The target is a DRBM domain-containing protein from Weeksellaceae.

Target sequence: MVADIEQLKQTIQAKGFRVEHYESPMQFNIIVQTKTGDHCFGEIFTGCNVNERIIIKNRACEKLKELIKQN

Starting nanobody, numbered sequentially along the chain: QVQLQESGGGLVQAGGSLRLSCAGSGRTFSEYNMAWFRQAPGKEREFVSSISSDGSSTVYRDSVKGRFTIARDNAANAVYLQMNSLKPEDTAVYYCAAWSYADSRMYWGQGTQVTVSS

A model of the two together, with the target as the first chain:
């Protein structure tokens, strides 16, 4: 699942969109610039356990896949 | 939809302080994570600091840790960036941003200029 994020970023970049990725122990966020505006997928990890962090990253991957399909 | 407006920028000497404010309008400001980004001329936009929607968690870029403090007041629909010990490399347009899981669209203010002279 985490490995999918790098492939998804490359796909989005190949479509000509700019991608920013912010990841630390306290956050996971991907910002994609599109013609309709910027989109941020992710969350600040506010006291999250390991399972919650995995869920947040998986949701971000699903939203990135939807963005790729729509653009 | 959230609208954001920054204020508090200006010219300050190195070692000085500024406090930036970001006023939010629109429905549920407290549902949004907030961040400050900055962009210097000829450079890419960069993350500065963020704060969770309930204010319980903060993140700082390493170069500003210990000098900048992010805070929010959800009753006032505002987020703040206290900038101390300013350096010329902090010179940039500072942008306030908001996002949430439920609303993945990022909302940006128009920016406020911060200029730090040596």
């Amino acid at each position: 699942m985490v490995a999918d994020i790098e492939q998804l970023k490359q796909t989005i970049q190949a479509k000509g969109f700019r991608v920013e990725h912010y990841e630390s122990p306290m956050q996971f966020n991907i910002i994609v610039q599109t013609k309709t505006g910027d989109h941020c997928f992710g969350e600040i990890f506010t006291g999250c356990n390991v399972n919650e962090r995995i869920i947040i990253k998986n949701r971000a991957c699903e939203k990135l896949k939807e963005l790729i399909k729509q653009n | 939809q959230v609208q954001l407006q920054e204020s508090g920028g200006g010219l300050v000497q190195a070692g000085g302080s500024l406090r930036l404010s970001c006023a939010g309008s629109g429905r549920t400001f407290s549902e949004y994570n907030m961040a400050w980004f900055r962009q210097a001329p000829g450079k890419e936009r960069e993350f500065v600091s963020s704060i969770s929607s309930d204010g319980s968690s903060t993140v700082y870029r390493d170069s500003v840790k210990g000098r900048f403090t992010i805070a929010r007041d959800n009753a006032a629909n505002a987020v703040y960036l206290q900038m101390n010990s300013l350096k010329p490399e902090d010179t940039a347009v500072y942008y306030c941003a908001a996002w949430s899981y439920a609303d993945s669209r990022m909302y940006w203010g128009q920016g406020t200029q911060v200029t730090v002279s040596s």

All structures here are computed rather than measured, so every effect on binding is a prediction.

Round 1 is S52H, in CDR2. Predicted verdict: an improved binder, which becomes the template for further swaps. The serine rests against target I44, while the larger histidine ring spans both I44 and T46. That wider coverage probably outweighs the loss of packing between binder Y101 and target K63.

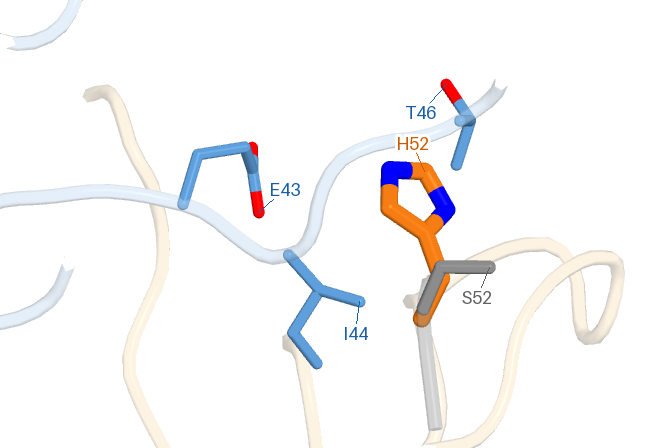
S52H beside target E43, I44 and T46, with the old side chain gray, the new one orange and target residues blue. Here and below, any dashes link polar atoms that lie close in one sampled model; some don't hold up in repeat predictions, and the text doesn't count them.

With S56A/A102G in round 2, the binder is expected to hold the target far less tightly, and the template stays. In the template, S56 in CDR2 only grazes target T46, and A102 in CDR3 has no lasting partner. The variant cannot be placed reliably on the target. Such thin contacts do not explain this, though glycine may make CDR3 too flexible.

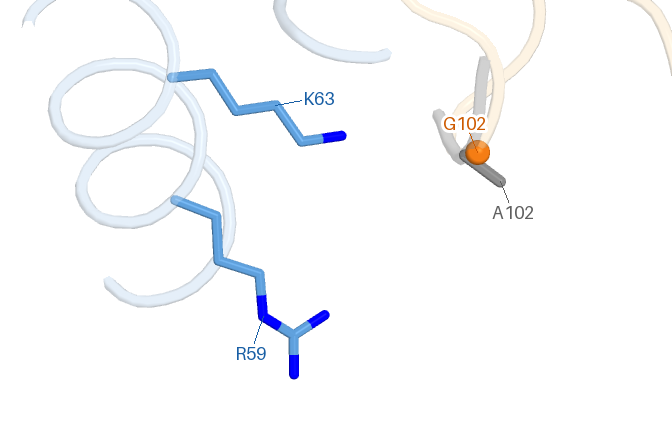
A102G, shown with target R59 and K63.

In round 3, I51L/S57H/R105I appears to impair modelled binding severely and is dropped. Binder I51 hardly meets the target, but S57 hydrogen-bonds to the backbone of target F45 and lies against T46, while R105 in CDR3 bonds to the backbone of target T36. Losing those polar links could matter, but the variant gives no trustworthy complex in which to check.

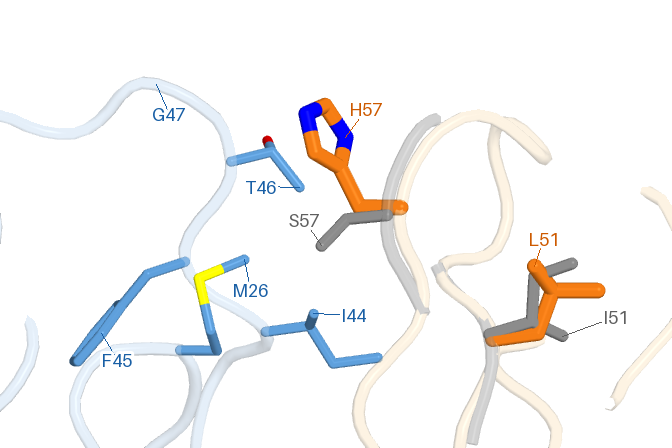
S57H and I51L near target M26, I44, F45, T46 and G47.

Round 4 is S50G/S104T. Predicted verdict: an improved binder, and both swaps join the template. In CDR3, T104 keeps the serine's backbone pairing with target C40 and its packing against F41, and adds a hydrogen bond to H39. G50 in CDR2 gives up most of its contact with target I44, and binder R105 loses its bond to target T36. The new hydrogen bond is a plausible source of the gain, but neither swap is tested alone.

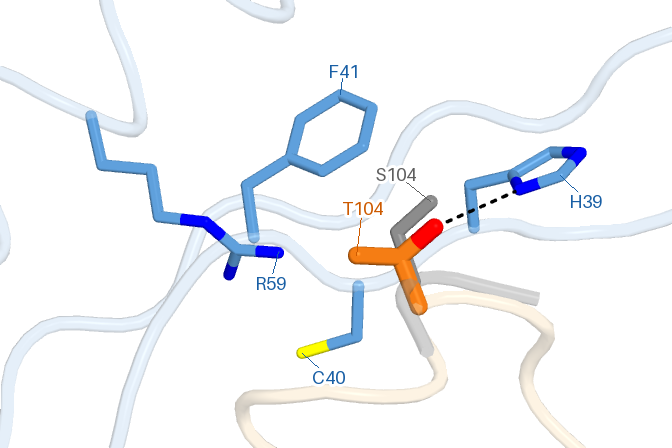
S104T with target H39, C40, F41 and R59.

With W99F/T104Y/M106I in round 5, the binder is predicted to bind less tightly, so these CDR3 swaps are left behind. F99 lacks the tryptophan's ring NH and loses both the hydrogen bond and the packing with target N29, although binder Y101 picks up a bond there. Y104 reaches target K63 but gives up the bond to H39, and I106 also loses touch with target H39. The backbone pairing survives, which suggests that the cost lies in the side chains.

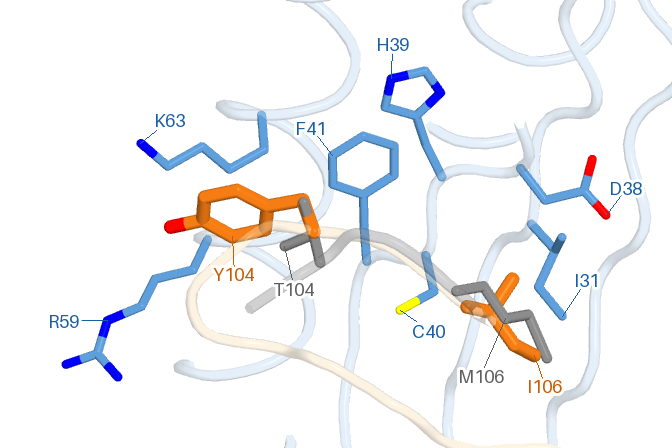
M106I and T104Y among target I31, D38, H39, C40, F41, R59 and K63.

In round 6, T104I alone appears to impair predicted binding severely, and the template keeps its threonine. Isoleucine is also branched, but it is larger and has no hydroxyl to offer target H39. No dependable bound arrangement emerges. The likely lesson is that this position, whose backbone pairs with target C40, suits a small polar side chain.

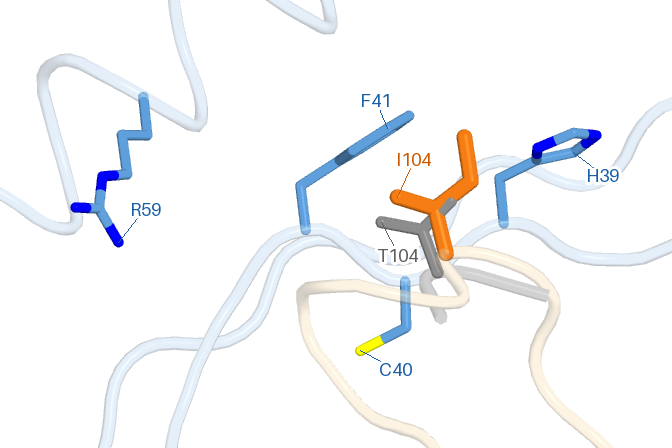
T104I with target H39, C40, F41 and R59.

Round 7 is M34Y/I51V/V59I. Predicted verdict: an impaired binder, not carried forward. Binder positions 34 in CDR1 and 51 in CDR2 only brush target I44, before and after. I59 in CDR2 keeps the valine's contacts with target M26 and Q27 and adds I44. Added contacts do not account for a decline, but a bulky tyrosine at 34, which usually faces the nanobody's core, may strain the fold.

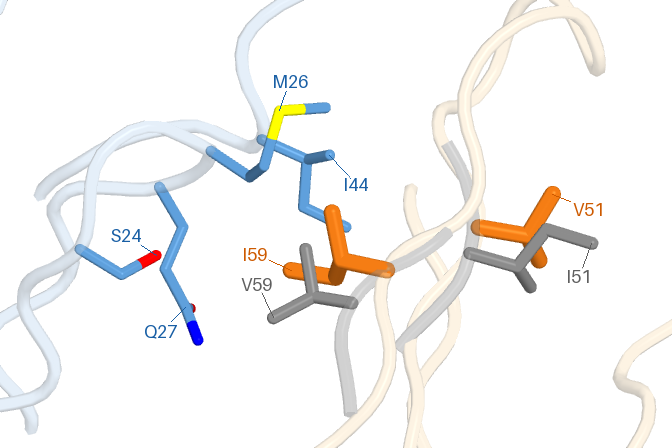
V59I and I51V near target S24, M26, Q27 and I44.

With N33K/I51L/R105K in round 8, computed binding is far weaker, and the template is unchanged. In CDR1, K33 replaces a hydrogen bond to target E43 with a salt bridge but no longer lies against I44. K105 restores the bond to the target T36 backbone, and L51 stays peripheral. Meanwhile, binder S57 and W99 lose their hydrogen bonds to target F45 and N29. The new charge pair may come at the expense of the surrounding fit.

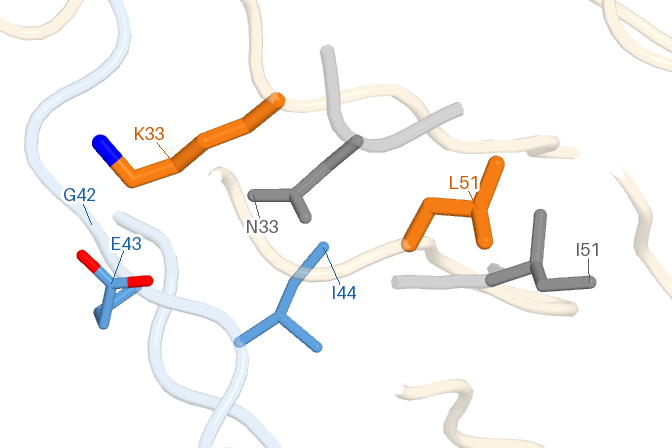
N33K and I51L beside target G42, E43 and I44.

In round 9, Y101P appears to leave predicted binding about the same and is not adopted. The CDR3 tyrosine lies against target I56 and R59, with a backbone hydrogen bond to R59. Proline instead meets target E43 and bonds through its backbone to K63. One set of contacts seems to pay for the other, so the aromatic ring looks dispensable.

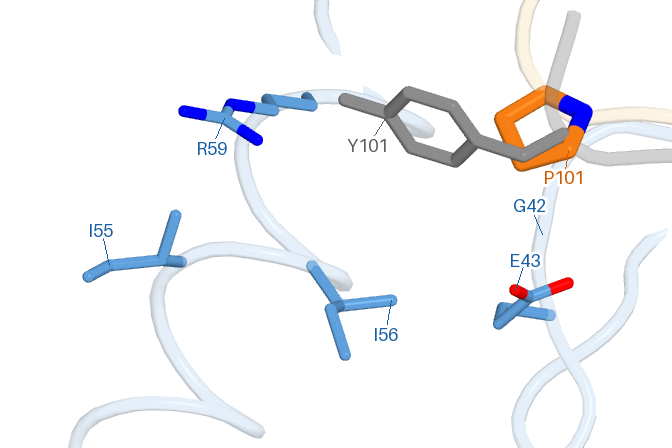
Y101P with target G42, E43, I55, I56 and R59.

Round 10 is D54S/Y101P/R105Y. Predicted verdict: an improved binder and the new template. P101 repeats its contacts with target E43 and K63. Y105 settles against target H39, which the arginine only skimmed, and S54 removes a negative charge from CDR2 while just reaching target T46. Since Y101P alone is neutral, the gain probably involves the other swaps, perhaps through the tyrosine ring meeting the histidine ring.

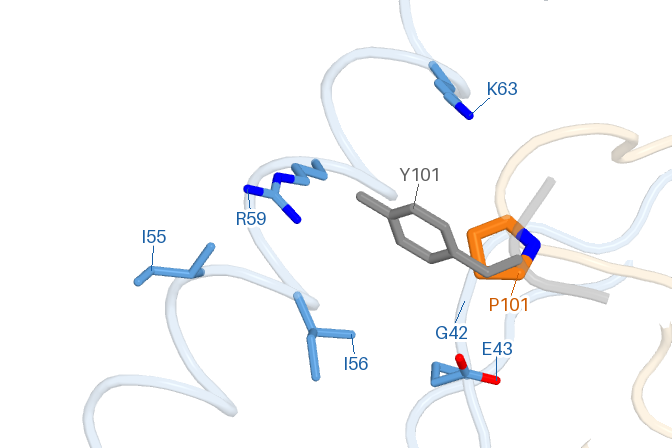
Y101P with target G42, E43, I55, I56, R59 and K63.

With S57Q/W99F/A102G in round 11, the binder is expected to bind far less tightly, and the swaps are discarded. Q57 spreads over target M26, I44, F45 and T46 but loses the serine's bond to the F45 backbone. F99 likewise touches more of the target while losing the bond to N29, and G102 gives up a faint contact with target K63. Broader packing seems a poor substitute for those bonds, though glycine may again loosen the loop.

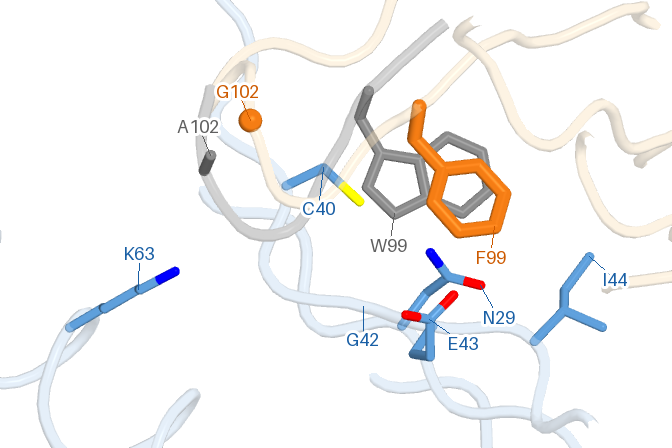
W99F and A102G among target N29, C40, G42, E43, I44 and K63.

In round 12, M34L/P101N/T104H appears to impair modelled binding greatly, so the template stands. N101 loses the proline's hold on target E43 and K63. H104 keeps the pairing with target C40 and extends to K63, while L34 remains marginal. Farther away, binder N33 loses its bond to target E43, binder F37 leaves target I31, and the salt bridge from binder E44 to target R18 breaks. Such scattered losses suggest that the whole nanobody sits differently.

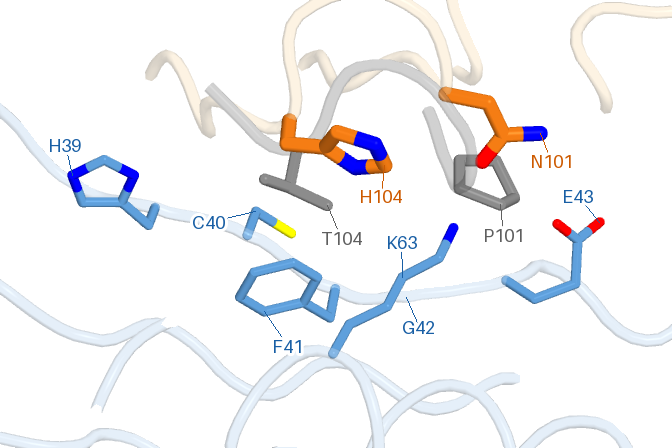
T104H and P101N near target H39, C40, F41, G42, E43 and K63.

Round 13 is S56R. Predicted verdict: an equivalent binder, and the template keeps its serine. Either side chain only skims target T46, so this CDR2 position probably has enough open space to take a long, charged residue without gain or penalty.

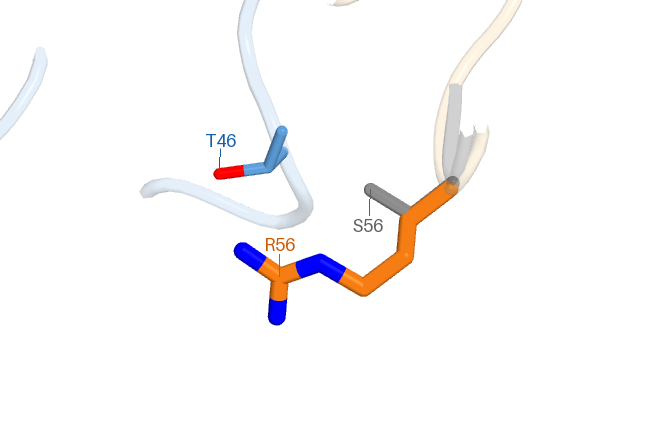
S56R beside target T46.

With H52Q in round 14, predicted binding is far weaker, and the histidine stays. Glutamine makes a hydrogen bond to the backbone of target I44 but gives up the ring's packing against I44 and T46. Binder N33 also leaves target I44, and W99 loses its bond to target N29. A flat ring seems to suit this patch better than a flexible amide, even one that finds a bonding partner.

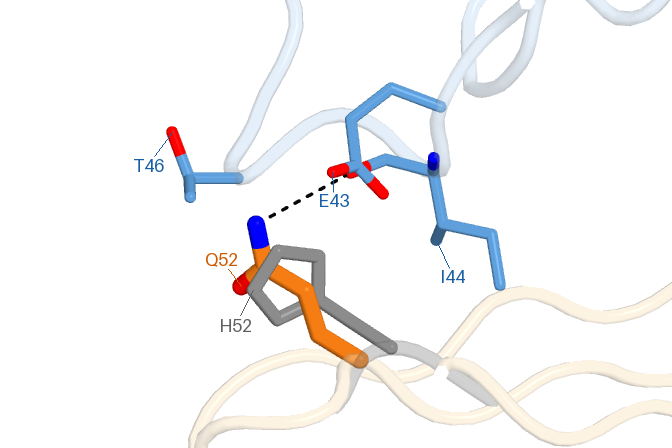
H52Q beside target E43, I44 and T46.

In round 15, E31L/I51V/A102P appears to improve predicted binding, and all three swaps enter the template. P102 forms a backbone hydrogen bond to target K63, which the alanine scarcely reached, and consecutive prolines may stiffen CDR3. L31 in CDR1 has no stable target contact, and V51 stays marginal. Binder R45, F47 and T104 gain contacts with target Y22, Q27 and H39, respectively. P101 leaves target E43 and W99 leaves target N29, so the N29 bond is evidently not essential. No single swap can take the credit.

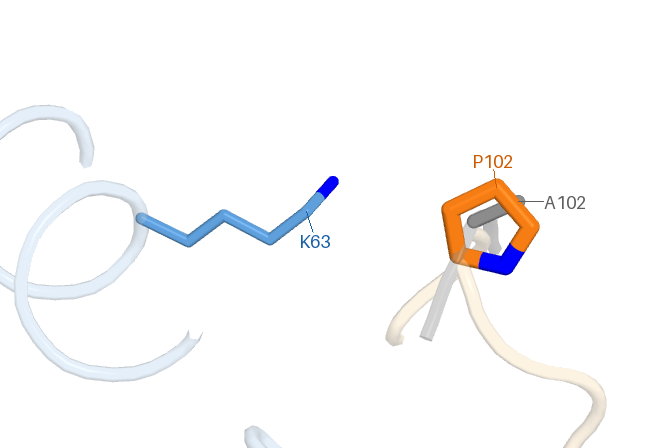
A102P beside target K63.

Round 16 is T58L/W99G/T104F. Predicted verdict: a severely impaired binder, which is set aside. T58 in CDR2 only grazes target M26, but W99G removes the ring that covers target C40 and I44, and T104F replaces the hydroxyl next to target H39 with a bulky ring. Either CDR3 swap could explain why the model finds no convincing fit.

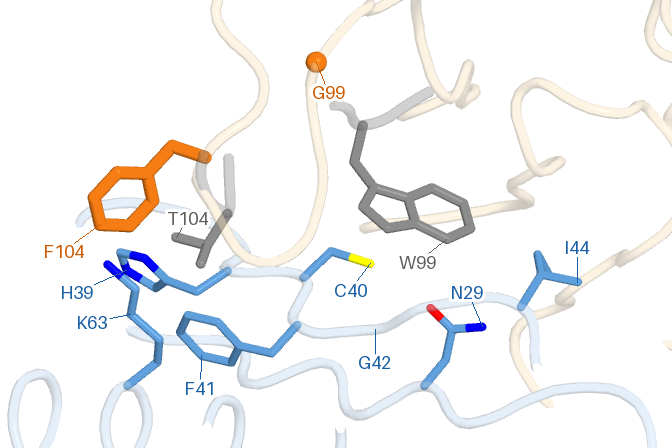
T104F and W99G among target N29, H39, C40, F41, G42, I44 and K63.

With G50F/S57T/W99I in round 17, the binder is expected to bind far less tightly, and the template is retained. The variant's placement is too uncertain to read contacts from. Phenylalanine may crowd target I44 where glycine left room, threonine may disturb the bond to the target F45 backbone, and isoleucine offers target C40 and I44 much less surface than tryptophan.

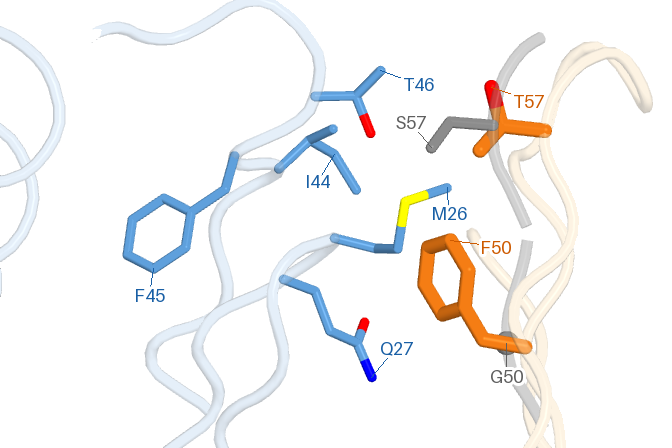
S57T and G50F near target M26, Q27, I44, F45 and T46.

In round 18, S56D/S57F/Y105K appears to impair predicted binding severely and is rejected. With no reliable complex, the reasoning rests on the template. F57 has no hydroxyl for the target F45 backbone, and K105 has no ring to lay against target H39. Binder position 56 tolerates arginine, which makes it a weaker suspect, though aspartate is untested alone.

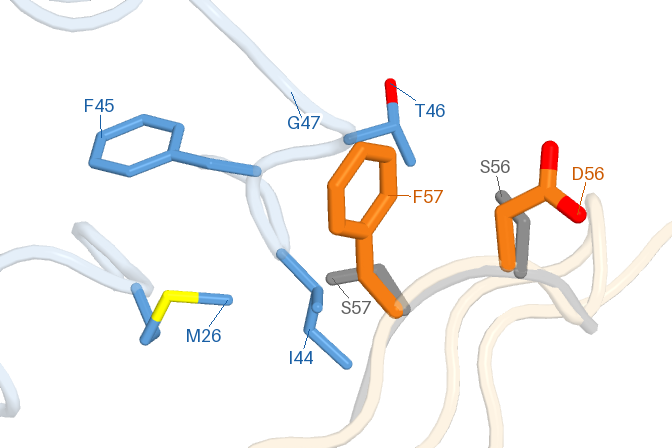
S57F and S56D, laid onto the template's pose, with target M26, I44, F45, T46 and G47.

The best design is the round 15 template, carrying E31L/S50G/I51V/S52H/D54S/Y101P/A102P/S104T/R105Y. It is predicted to bind far better than the starting nanobody, and its interface is modelled with confidence.

Final sequence: QVQLQESGGGLVQAGGSLRLSCAGSGRTFSLYNMAWFRQAPGKEREFVSGVHSSGSSTVYRDSVKGRFTIARDNAANAVYLQMNSLKPEDTAVYYCAAWSPPDTYMYWGQGTQVTVSS

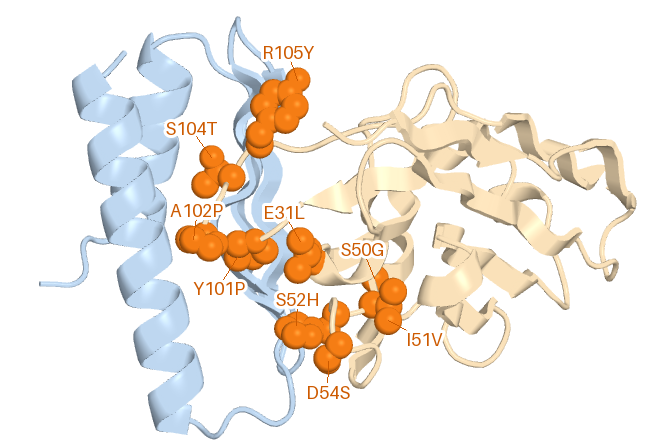
The whole final complex, with the target pale blue, the binder pale orange and side chains that differ from the start as orange spheres.

The predictions favor a binder whose CDR3 pairs with the target strand, through backbone bonds from T104 to target C40 and from M106 to target D38. Around that pairing they favor a small hydroxyl-bearing residue at 104 and tyrosine at 105, both against target H39, and tryptophan at 99 over target C40 and I44. Prolines fit at 101 and 102, near target K63. In CDR2, they favor a histidine ring at 52 across target I44 and T46, and serine at 57 for the target F45 backbone. Binder N33 supplies a neutral hydrogen-bonding partner for target E43, and V59 a compact nonpolar contact with target M26, Q27 and I44.

The framework contacts, never varied, complete the interface. Aromatic F37 and F47 meet target Y22, binder E44 pairs with target R18, binder R45 pairs with target E20 and D38, and W108 bonds to target D38.

The predictions disfavor isoleucine at binder position 104 and glutamine at 52, each shown by a single swap. Less certainly, because they appear only in combinations, the predictions also disfavor rings at 104, glycine at 102, lysine at 33, bulk at 50, leucine at 51, and the tested replacements of M34, S57 and W99.